# A nanobody against a DUF3303 protein

A tryptophan in a surface loop marked the modelled binding site on the target, a DUF3303 domain-containing protein from a Candidatus Bathyarchaeota archaeon. Nothing was measured at the bench: structures and outcomes alike were computed.

Target: MEENIVKYIWHWEWKMDDMEQENLIGARFQEELEKTPEKFPKMLTKTCFTGRCKGFRLIEADTEEQLKNLVAIWWPTEDWKLEPFLDNDEVMQKAFQEYVQA

Starting nanobody: QVQLQESGGGLVQAGSSLRLACAATGSTSNVLVMGWYRQAPGKQRGMVAIIQRNGPPHYADSVKGRFTISRDNAKNTVYLQMNSLKPEDTATYYCHARSLERDGGSFYPYDYWGQGTQVTVSS

In silico complex, binder last:
Amino acid sequence: MEENIVKYIWHWEWKMDDMEQENLIGARFQEELEKTPEKFPKMLTKTCFTGRCKGFRLIEADTEEQLKNLVAIWWPTEDWKLEPFLDNDEVMQKAFQEYVQA
Amino acid sequence: QVQLQESGGGLVQAGSSLRLACAATGSTSNVLVMGWYRQAPGKQRGMVAIIQRNGPPHYADSVKGRFTISRDNAKNTVYLQMNSLKPEDTATYYCHARSLERDGGSFYPYDYWGQGTQVTVSS
Repeated sequence: MEENIVKYIWHWEWKMDDMEQENLIGARFQEELEKTPEKFPKMLTKTCFTGRCKGFRLIEADTEEQLKNLVAIWWPTEDWKLEPFLDNDEVMQKAFQEYVQA
Repeated sequence: QVQLQESGGGLVQAGSSLRLACAATGSTSNVLVMGWYRQAPGKQRGMVAIIQRNGPPHYADSVKGRFTISRDNAKNTVYLQMNSLKPEDTATYYCHARSLERDGGSFYPYDYWGQGTQVTVSS
């Protein structure tokens, strides 16, 4: 029985006033990820910045619980979004299957 | 939708204690963080204490050692024990919850607020 494995763009942004707190939370997240990696999505990329306090990371989740565990670590002052995506091969495979079913 | 109901505010003398409660109802399984914020007249709303679903509590520097946030998962309720109250703690206290919300295939945070409960500390 195959679970739905979904890839996401994890967008995030924080405020400059929160930098010290972000460092502490980031260290805690790294520790949790090392101790219990199965509780979290798989990190497909390094942390990527698109602005001074804004960026993204690509992730792969087996369950919604992994997503909850990931985003619950951060303080409510952080803005985030989890946007699903498919790579080109996955897009082409879905388009082919829709074509043959028609 | 999440609804938040605060209780426990009031008028007390400096040095007294109060315990605030915030009960969450509705779609509470997706609530990730709950906490308390406060706002005095003419000031911005500020964080007092927060408690994450699976993490330690966090406090504003001005309340550390005096206030304790706790959570009763069975009742979906958070409490704020406020000891050694000072006139500076006078404010409207708001319960806050942040949930994971879904829009199509995407997830985003959504913030819910209670109506507020007044805490007044006289000298």

Numbering is sequential along each chain rather than by an antibody scheme. Every swap was in the nanobody, and each mutant was built from and compared with the incumbent, the best design so far.

## p.Asn30Arg and p.Phe107His

Asn30 in CDR1 hydrogen-bonded to target Lys68. Phe107 in CDR3 nestled among target Tyr8, Glu64, Leu67 and Leu82, pairing backbones with the last. The mutant was predicted to bind far worse and had no reliable pose. Histidine may have been too polar for this pocket, though either swap could have been responsible.

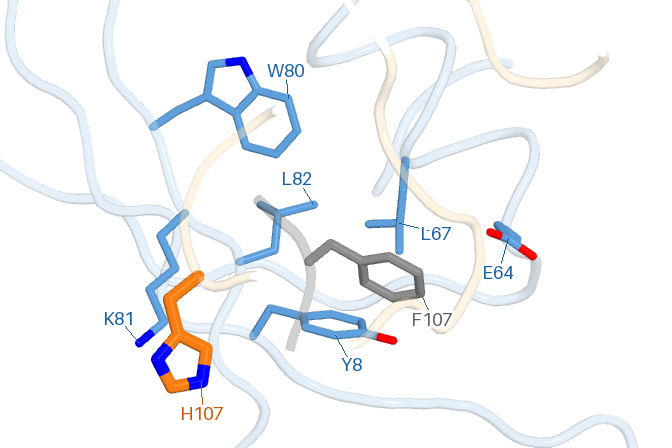
p.Phe107His, overlaid on the earlier pose near target Tyr8, Leu67 and Leu82, with the old side chain gray, the new orange and the target blue. Dashes in these pictures mark polar contacts in a single prediction; the description keeps to bonds found in a majority of the models.

## p.His58Gln, p.Phe107Leu and p.Tyr108Leu

His58 in CDR2 rested against target Trp75, Phe107 filled its pocket, and Tyr108 grazed target Trp80. Predicted binding was worse. Leu108 reached target Lys81, but Gln58 left Trp75 and Leu107 lost target Glu64 and Leu67, suggesting that rings fitted those two sites better.

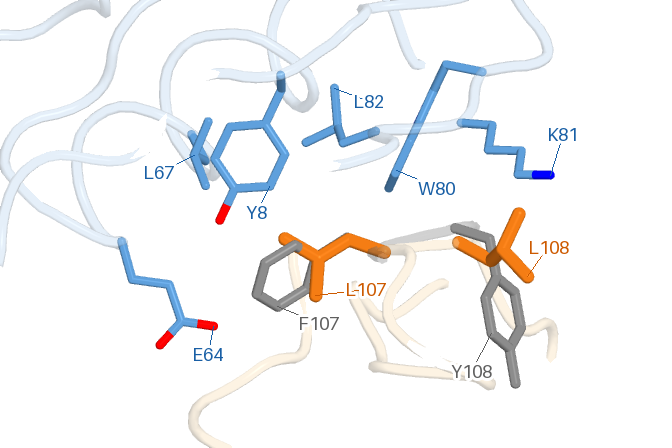
p.Phe107Leu and p.Tyr108Leu beside target Tyr8, Trp80, Lys81 and Leu82.

## p.Arg53Tyr, p.Ser106Thr and p.Pro109Val

Arg53 in CDR2 formed a salt bridge with target Glu65, close to the like charge of Lys68. In CDR3, Ser106 skimmed target residues 81–84 and Pro109 lay against target Trp80. The swaps were predicted to be tolerated, without displacing the incumbent. Tyr53 hydrogen-bonded to Glu65, Thr106 met Lys81, and Val109 added target Val71 and a backbone bond to Trp80. The loss of CDR1's hydrogen bonds to Lys68 may have offset these gains.

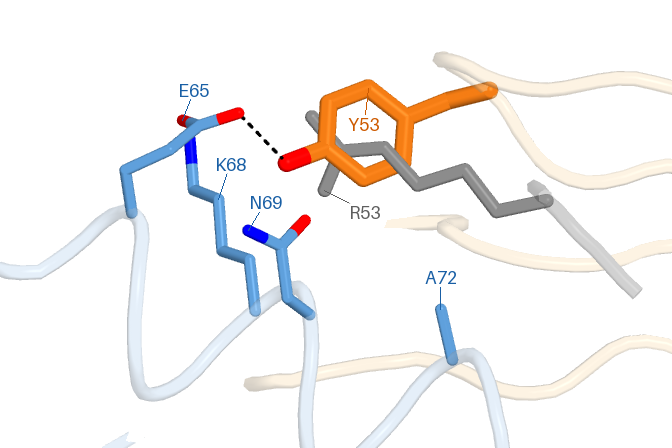
p.Arg53Tyr beside target Glu65, Lys68 and Asn69.

## p.Gln52Leu and p.Tyr108Asp

Gln52 in CDR2 hydrogen-bonded to target Arg28 and the Ile73 backbone, while Tyr108 brushed target Trp80. This pair was predicted to be severely damaging, and no credible complex emerged. Leucine's side chain cannot make those bonds, but the aspartate may also have mattered.

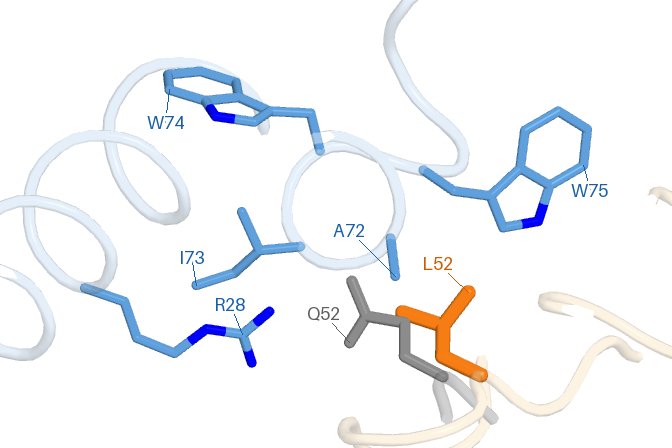
p.Gln52Leu near target Arg28, Ile73 and Trp75.

## p.Ser29His, p.Arg53Leu and p.Pro109Leu

The backbone of Ser29 in CDR1 bonded to target Lys68, Arg53 paired with target Glu65, and Pro109 touched target Trp80. The mutant was predicted to bind much worse. Without a dependable pose, the cause remained unclear.

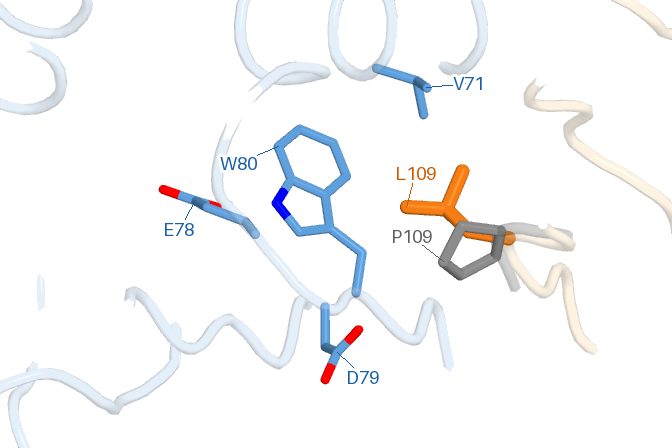
p.Pro109Leu near target Val71 and Trp80.

## p.Val33Ile and p.Ser106Thr

Val33 in CDR1 contacted target Pro76, and Ser106 lightly touched the target strand around Lys81. Predicted to bind better, this mutant became the incumbent. Ile33 kept Pro76, and Thr106 settled against Lys81. Each swap added a carbon and plausibly tightened the fit, though neither was tested alone.

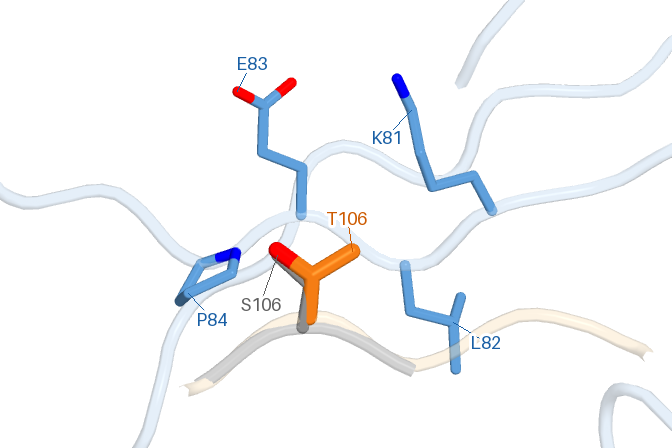
p.Ser106Thr along target Lys81 to Pro84.

## p.Glu101Asp and p.Pro109Val

Glu101 in CDR3 had no stable partner, whereas Pro109 leaned on target Trp80. Predicted binding fell sharply, and the nanobody could not be placed with confidence. Valine had been tolerated in another combination, so the shortened acid or the pairing may have disturbed the loop.

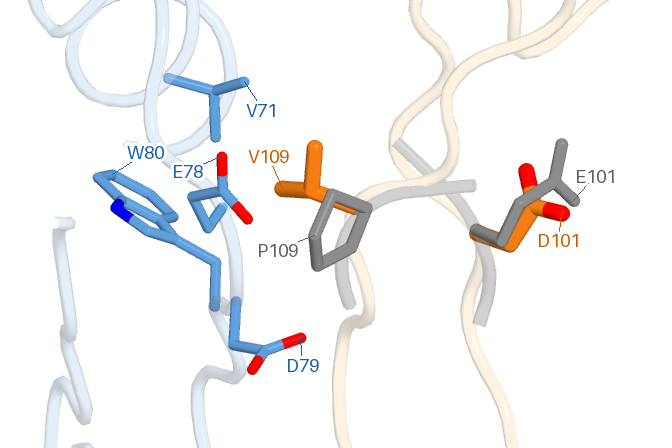
p.Pro109Val and p.Glu101Asp, with target Val71 and Trp80.

## p.Leu32Met, p.Thr106Ile and p.Pro109Ile

Leu32 in CDR1 covered Lys68, Val71 and Ala72 on a target helix. Thr106 touched target Lys81, and Pro109 target Trp80. The combination was predicted to be highly damaging. No trustworthy pose was available to explain why.

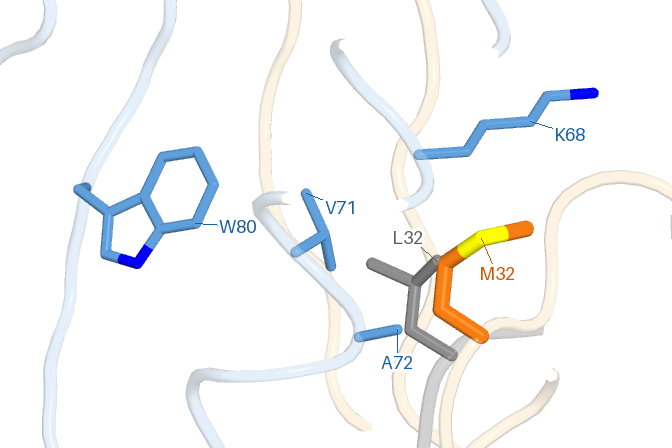
p.Leu32Met near target Lys68, Val71 and Ala72.

## p.Arg53Phe and p.Pro109Val

Arg53 still paired with target Glu65, and Pro109 with target Trp80. The mutant was predicted to bind worse. Val109 added target Val71, but the pose shifted, Phe53 found no steady partner, and CDR1 lost its bonds to target Lys68. The shift probably cost more than the new contacts repaid.

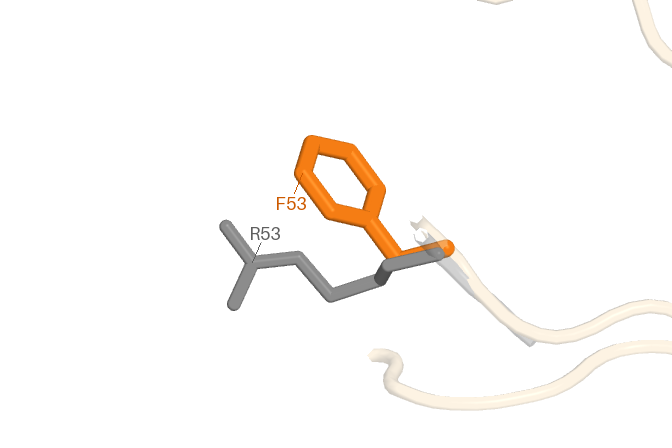
p.Arg53Phe, with the old binder overlaid on the new pose and no target residue near enough to draw.

## p.Leu32Ile and p.Phe107Tyr

Leu32 lay along the target helix at Val71, and Phe107 sat beside target Glu64. The pair was predicted to be neutral, and the incumbent stayed. Both sites kept their partners, and Tyr107 added a hydrogen bond to Glu64. Losses elsewhere, including Gln52's bond to target Ile73, may have cancelled the gain.

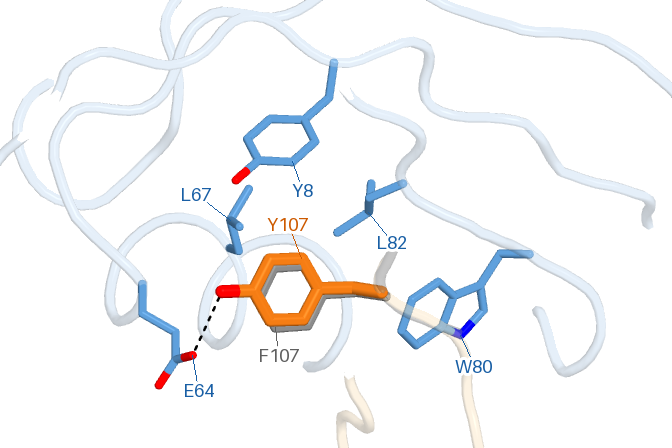
p.Phe107Tyr among target Tyr8, Glu64, Leu67 and Leu82.

## p.Met34Ile, p.Arg53Phe and p.Phe107Tyr

Met34 in CDR1 made no stable contact, Arg53 lay between target Glu65 and Lys68, and Phe107 occupied its pocket. These swaps were predicted to be advantageous, and all three entered the new incumbent. Phe53 spread over target Glu65, Lys68 and Asn69, Tyr107 bonded to target Glu64, and Ile34 stayed out of contact. Removing a positive charge beside Lys68 may have helped, but Phe53 and Tyr107 had each appeared before without a net gain, so no single swap could be credited.

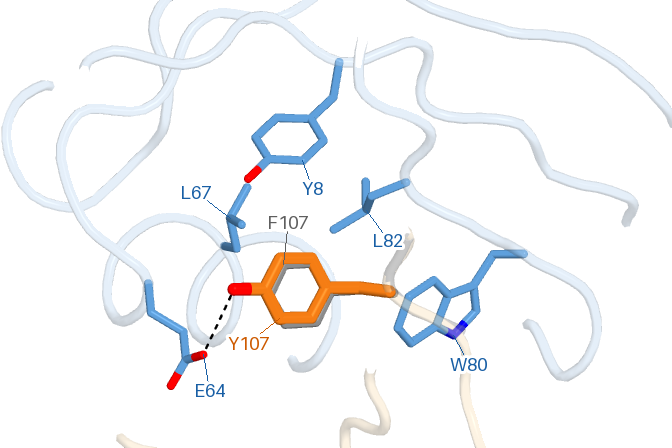
p.Phe107Tyr beside target Tyr8, Glu64, Leu67 and Leu82.

## p.Leu32Val, p.Gln52Asp and p.Asp111Gly

Leu32 now touched target Lys68, Val71 and Trp80, and Gln52 touched target Ala72. Asp111 in CDR3 had no steady partner. Binding was predicted to be worse. Asp52 kept Ala72, but Val32 lost Trp80, perhaps because it was too short.

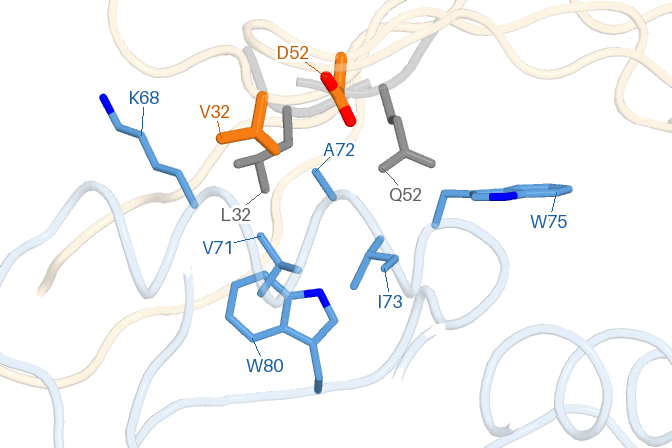
p.Leu32Val and p.Gln52Asp near target Val71, Ala72 and Trp80.

## p.Asn30Ser and p.Pro109Val

Asn30 by now only grazed target Lys68, while Pro109 remained against target Trp80. The pair was predicted to be damaging. Ser30 lost contact. Val109 gained target Val71 and a backbone bond to Trp80, yet Ser29 lost Lys68 and Leu32 lost Trp80, suggesting that CDR3 gained at CDR1's expense.

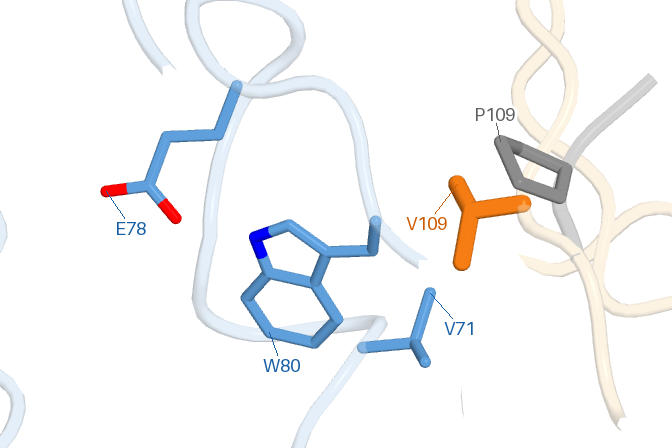
p.Pro109Val beside target Val71, Glu78 and Trp80.

## p.Pro56Lys, p.Arg98Ile and p.Asp111Gly

Pro56 in CDR2 abutted target Arg28. Arg98 in CDR3 hydrogen-bonded to the target backbone at Trp75 and Thr77, and Asp111 had no stable contact. The mutant was predicted to bind far worse. Lys56 brought a positive charge near Arg28, and Ile98 lost the hydrogen bonds. Both probably hurt.

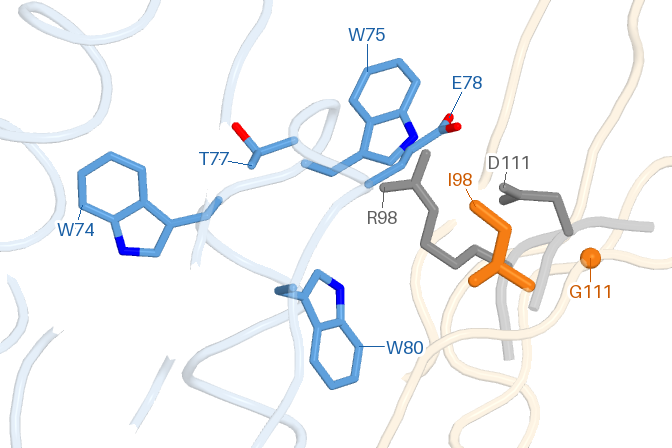
p.Arg98Ile and p.Asp111Gly, with target Trp75, Thr77 and Glu78.

## p.Arg98Ile and p.Tyr110Arg

Arg98 held the target's Trp75 loop, whereas Tyr110 in CDR3 had no steady partner. A large loss of binding was predicted. Ile98 touched Trp75 without hydrogen-bonding, and Arg110 found no partner. The shared swap in this mutant and the previous one pointed to Arg98 as a likely anchor.

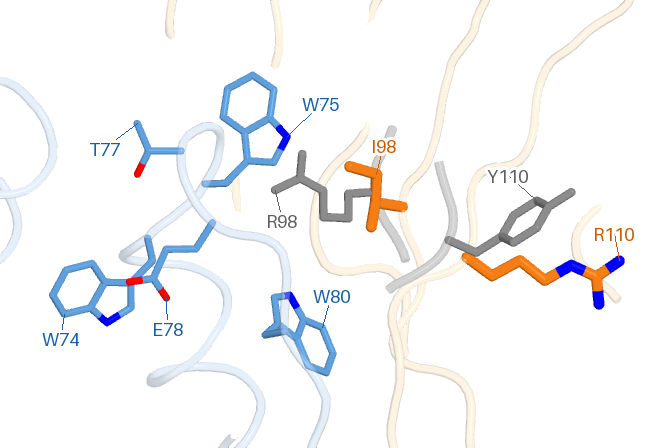
p.Arg98Ile and p.Tyr110Arg, with target Trp75, Thr77 and Glu78.

## p.Phe53Leu and p.Asn54Tyr

Phe53 covered target Glu65, Lys68 and Asn69, and its CDR2 neighbour Asn54 hydrogen-bonded to Glu65 and Asn69. The swaps were predicted to be strongly damaging. Leu53 retained only Lys68, while Tyr54 reached target Glu32, Lys39, Phe40 and Ile73. That new patch apparently could not replace the hold on Glu65 and Asn69.

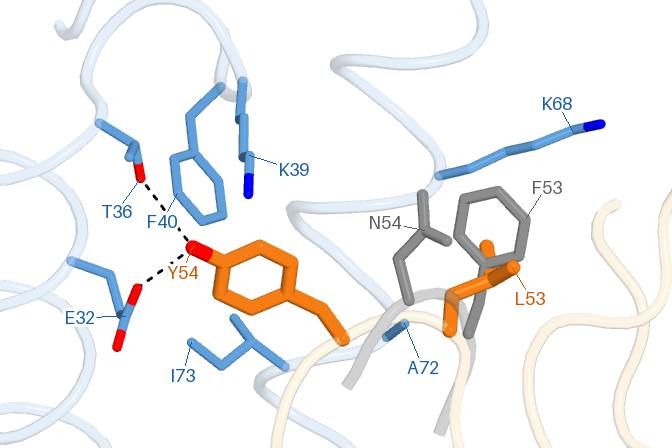
p.Asn54Tyr and p.Phe53Leu near target Glu32, Phe40, Lys68 and Ile73.

## p.Asn30Ser, p.Pro109Val and p.Tyr110Arg

Asn30 brushed target Lys68, Pro109 met target Trp80, and Tyr110 had no stable contact. This mutant was predicted to bind worse. Neither Ser30 nor Arg110 engaged the target. Val109 made its extra contacts, but Ser29 and Leu32 again lost Lys68 and Trp80 respectively, probably the same unfavourable trade.

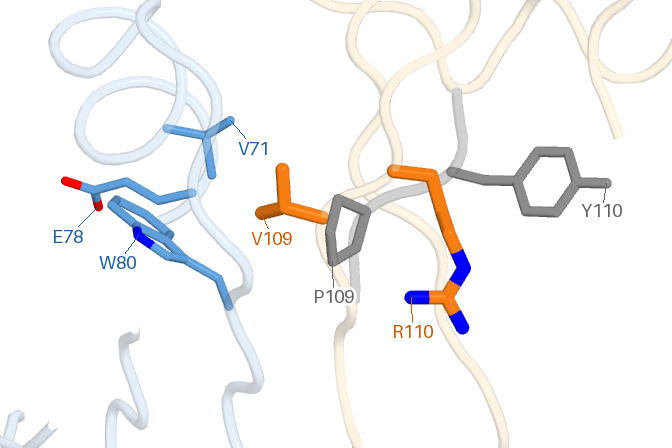
p.Pro109Val and p.Tyr110Arg, with target Val71 and Trp80.

## p.Gly105Ser and p.Pro109Asp

Gly105 in CDR3 skimmed target Tyr8, Leu82 and Pro84, and Pro109 rested against target Trp80. Predicted binding was much worse. Ser105 contacted Pro84, and Asp109 bonded to the Trp80 backbone but sat near target Asp79. Charge repulsion and a loosened CDR1 were plausible causes.

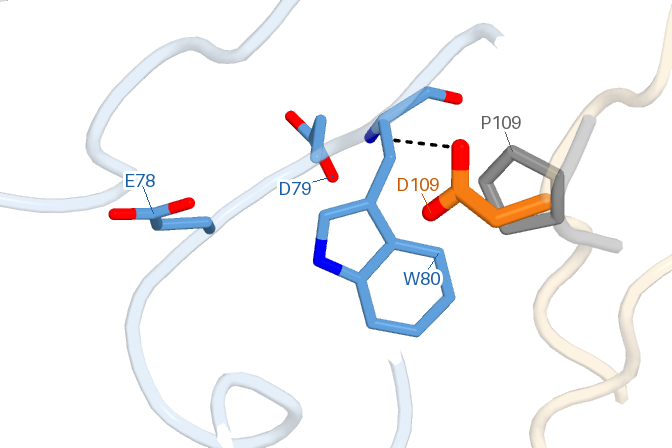
p.Pro109Asp beside target Glu78, Asp79 and Trp80.

## p.Gln52Asp, p.Pro109Val and p.Tyr110Arg

Gln52 touched target Ala72, Pro109 touched target Trp80, and Tyr110 had no steady partner. The trio was predicted to be damaging. Asp52 kept Ala72, and Arg110 stayed free. Val109 again reached target Val71 while Ser29 lost target Lys68, even with Asn30 intact, suggesting that proline helped keep CDR1 seated.

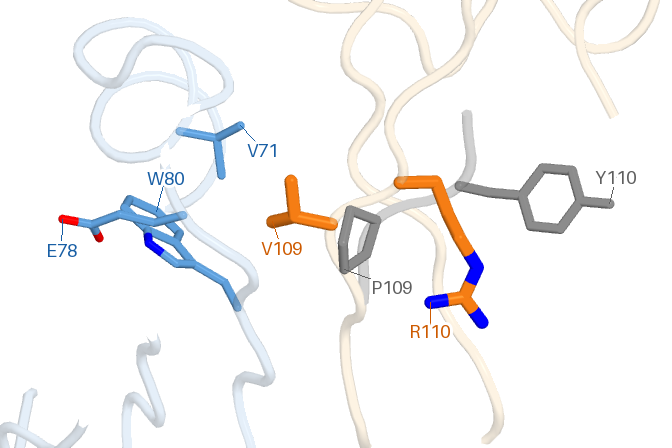
p.Pro109Val and p.Tyr110Arg near target Val71, Glu78 and Trp80.

## The resulting design

The best design carried p.Val33Ile, p.Met34Ile, p.Arg53Phe, p.Ser106Thr and p.Phe107Tyr. It was predicted to bind better than the starting nanobody, with moderate confidence in its interface.

Final nanobody: QVQLQESGGGLVQAGSSLRLACAATGSTSNVLIIGWYRQAPGKQRGMVAIIQFNGPPHYADSVKGRFTISRDNAKNTVYLQMNSLKPEDTATYYCHARSLERDGGTYYPYDYWGQGTQVTVSS

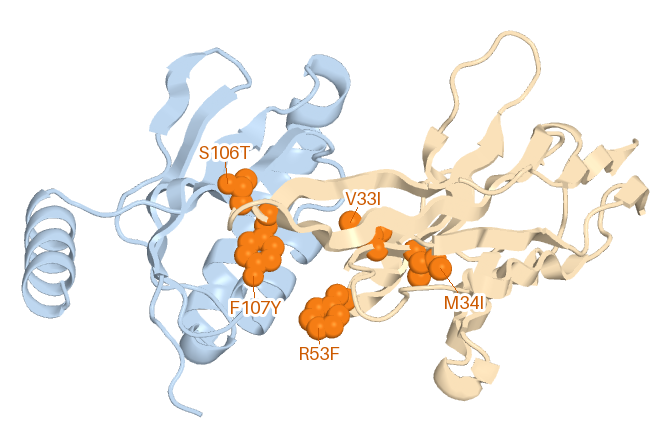
The whole complex, with the target pale blue, the nanobody pale orange and the changed side chains as orange spheres.

## What the target wanted

The predictions favoured a large aromatic at nanobody position 107, filling the pocket of target Tyr8, Glu64, Leu67 and Leu82, with Thr106 against target Lys81. Around target Trp75 they favoured Ile33, Met47, Ile50 and His58, with Arg98 bonding to the loop's backbone. Along the helix bearing target Lys68, they favoured leucine or isoleucine at 32, the Ser29 backbone bond, and aromatic Phe53 beside small, polar Asn54. Proline was preferred at 109, against target Trp80.

The predictions argued against removing Arg98, shrinking residues 32 or 107, putting bulk at 54, and placing like charges beside target Arg28 or Asp79. They also disfavoured replacing Pro109, even when the replacement added contacts. Because every mutant combined swaps, these preferences remained inferences.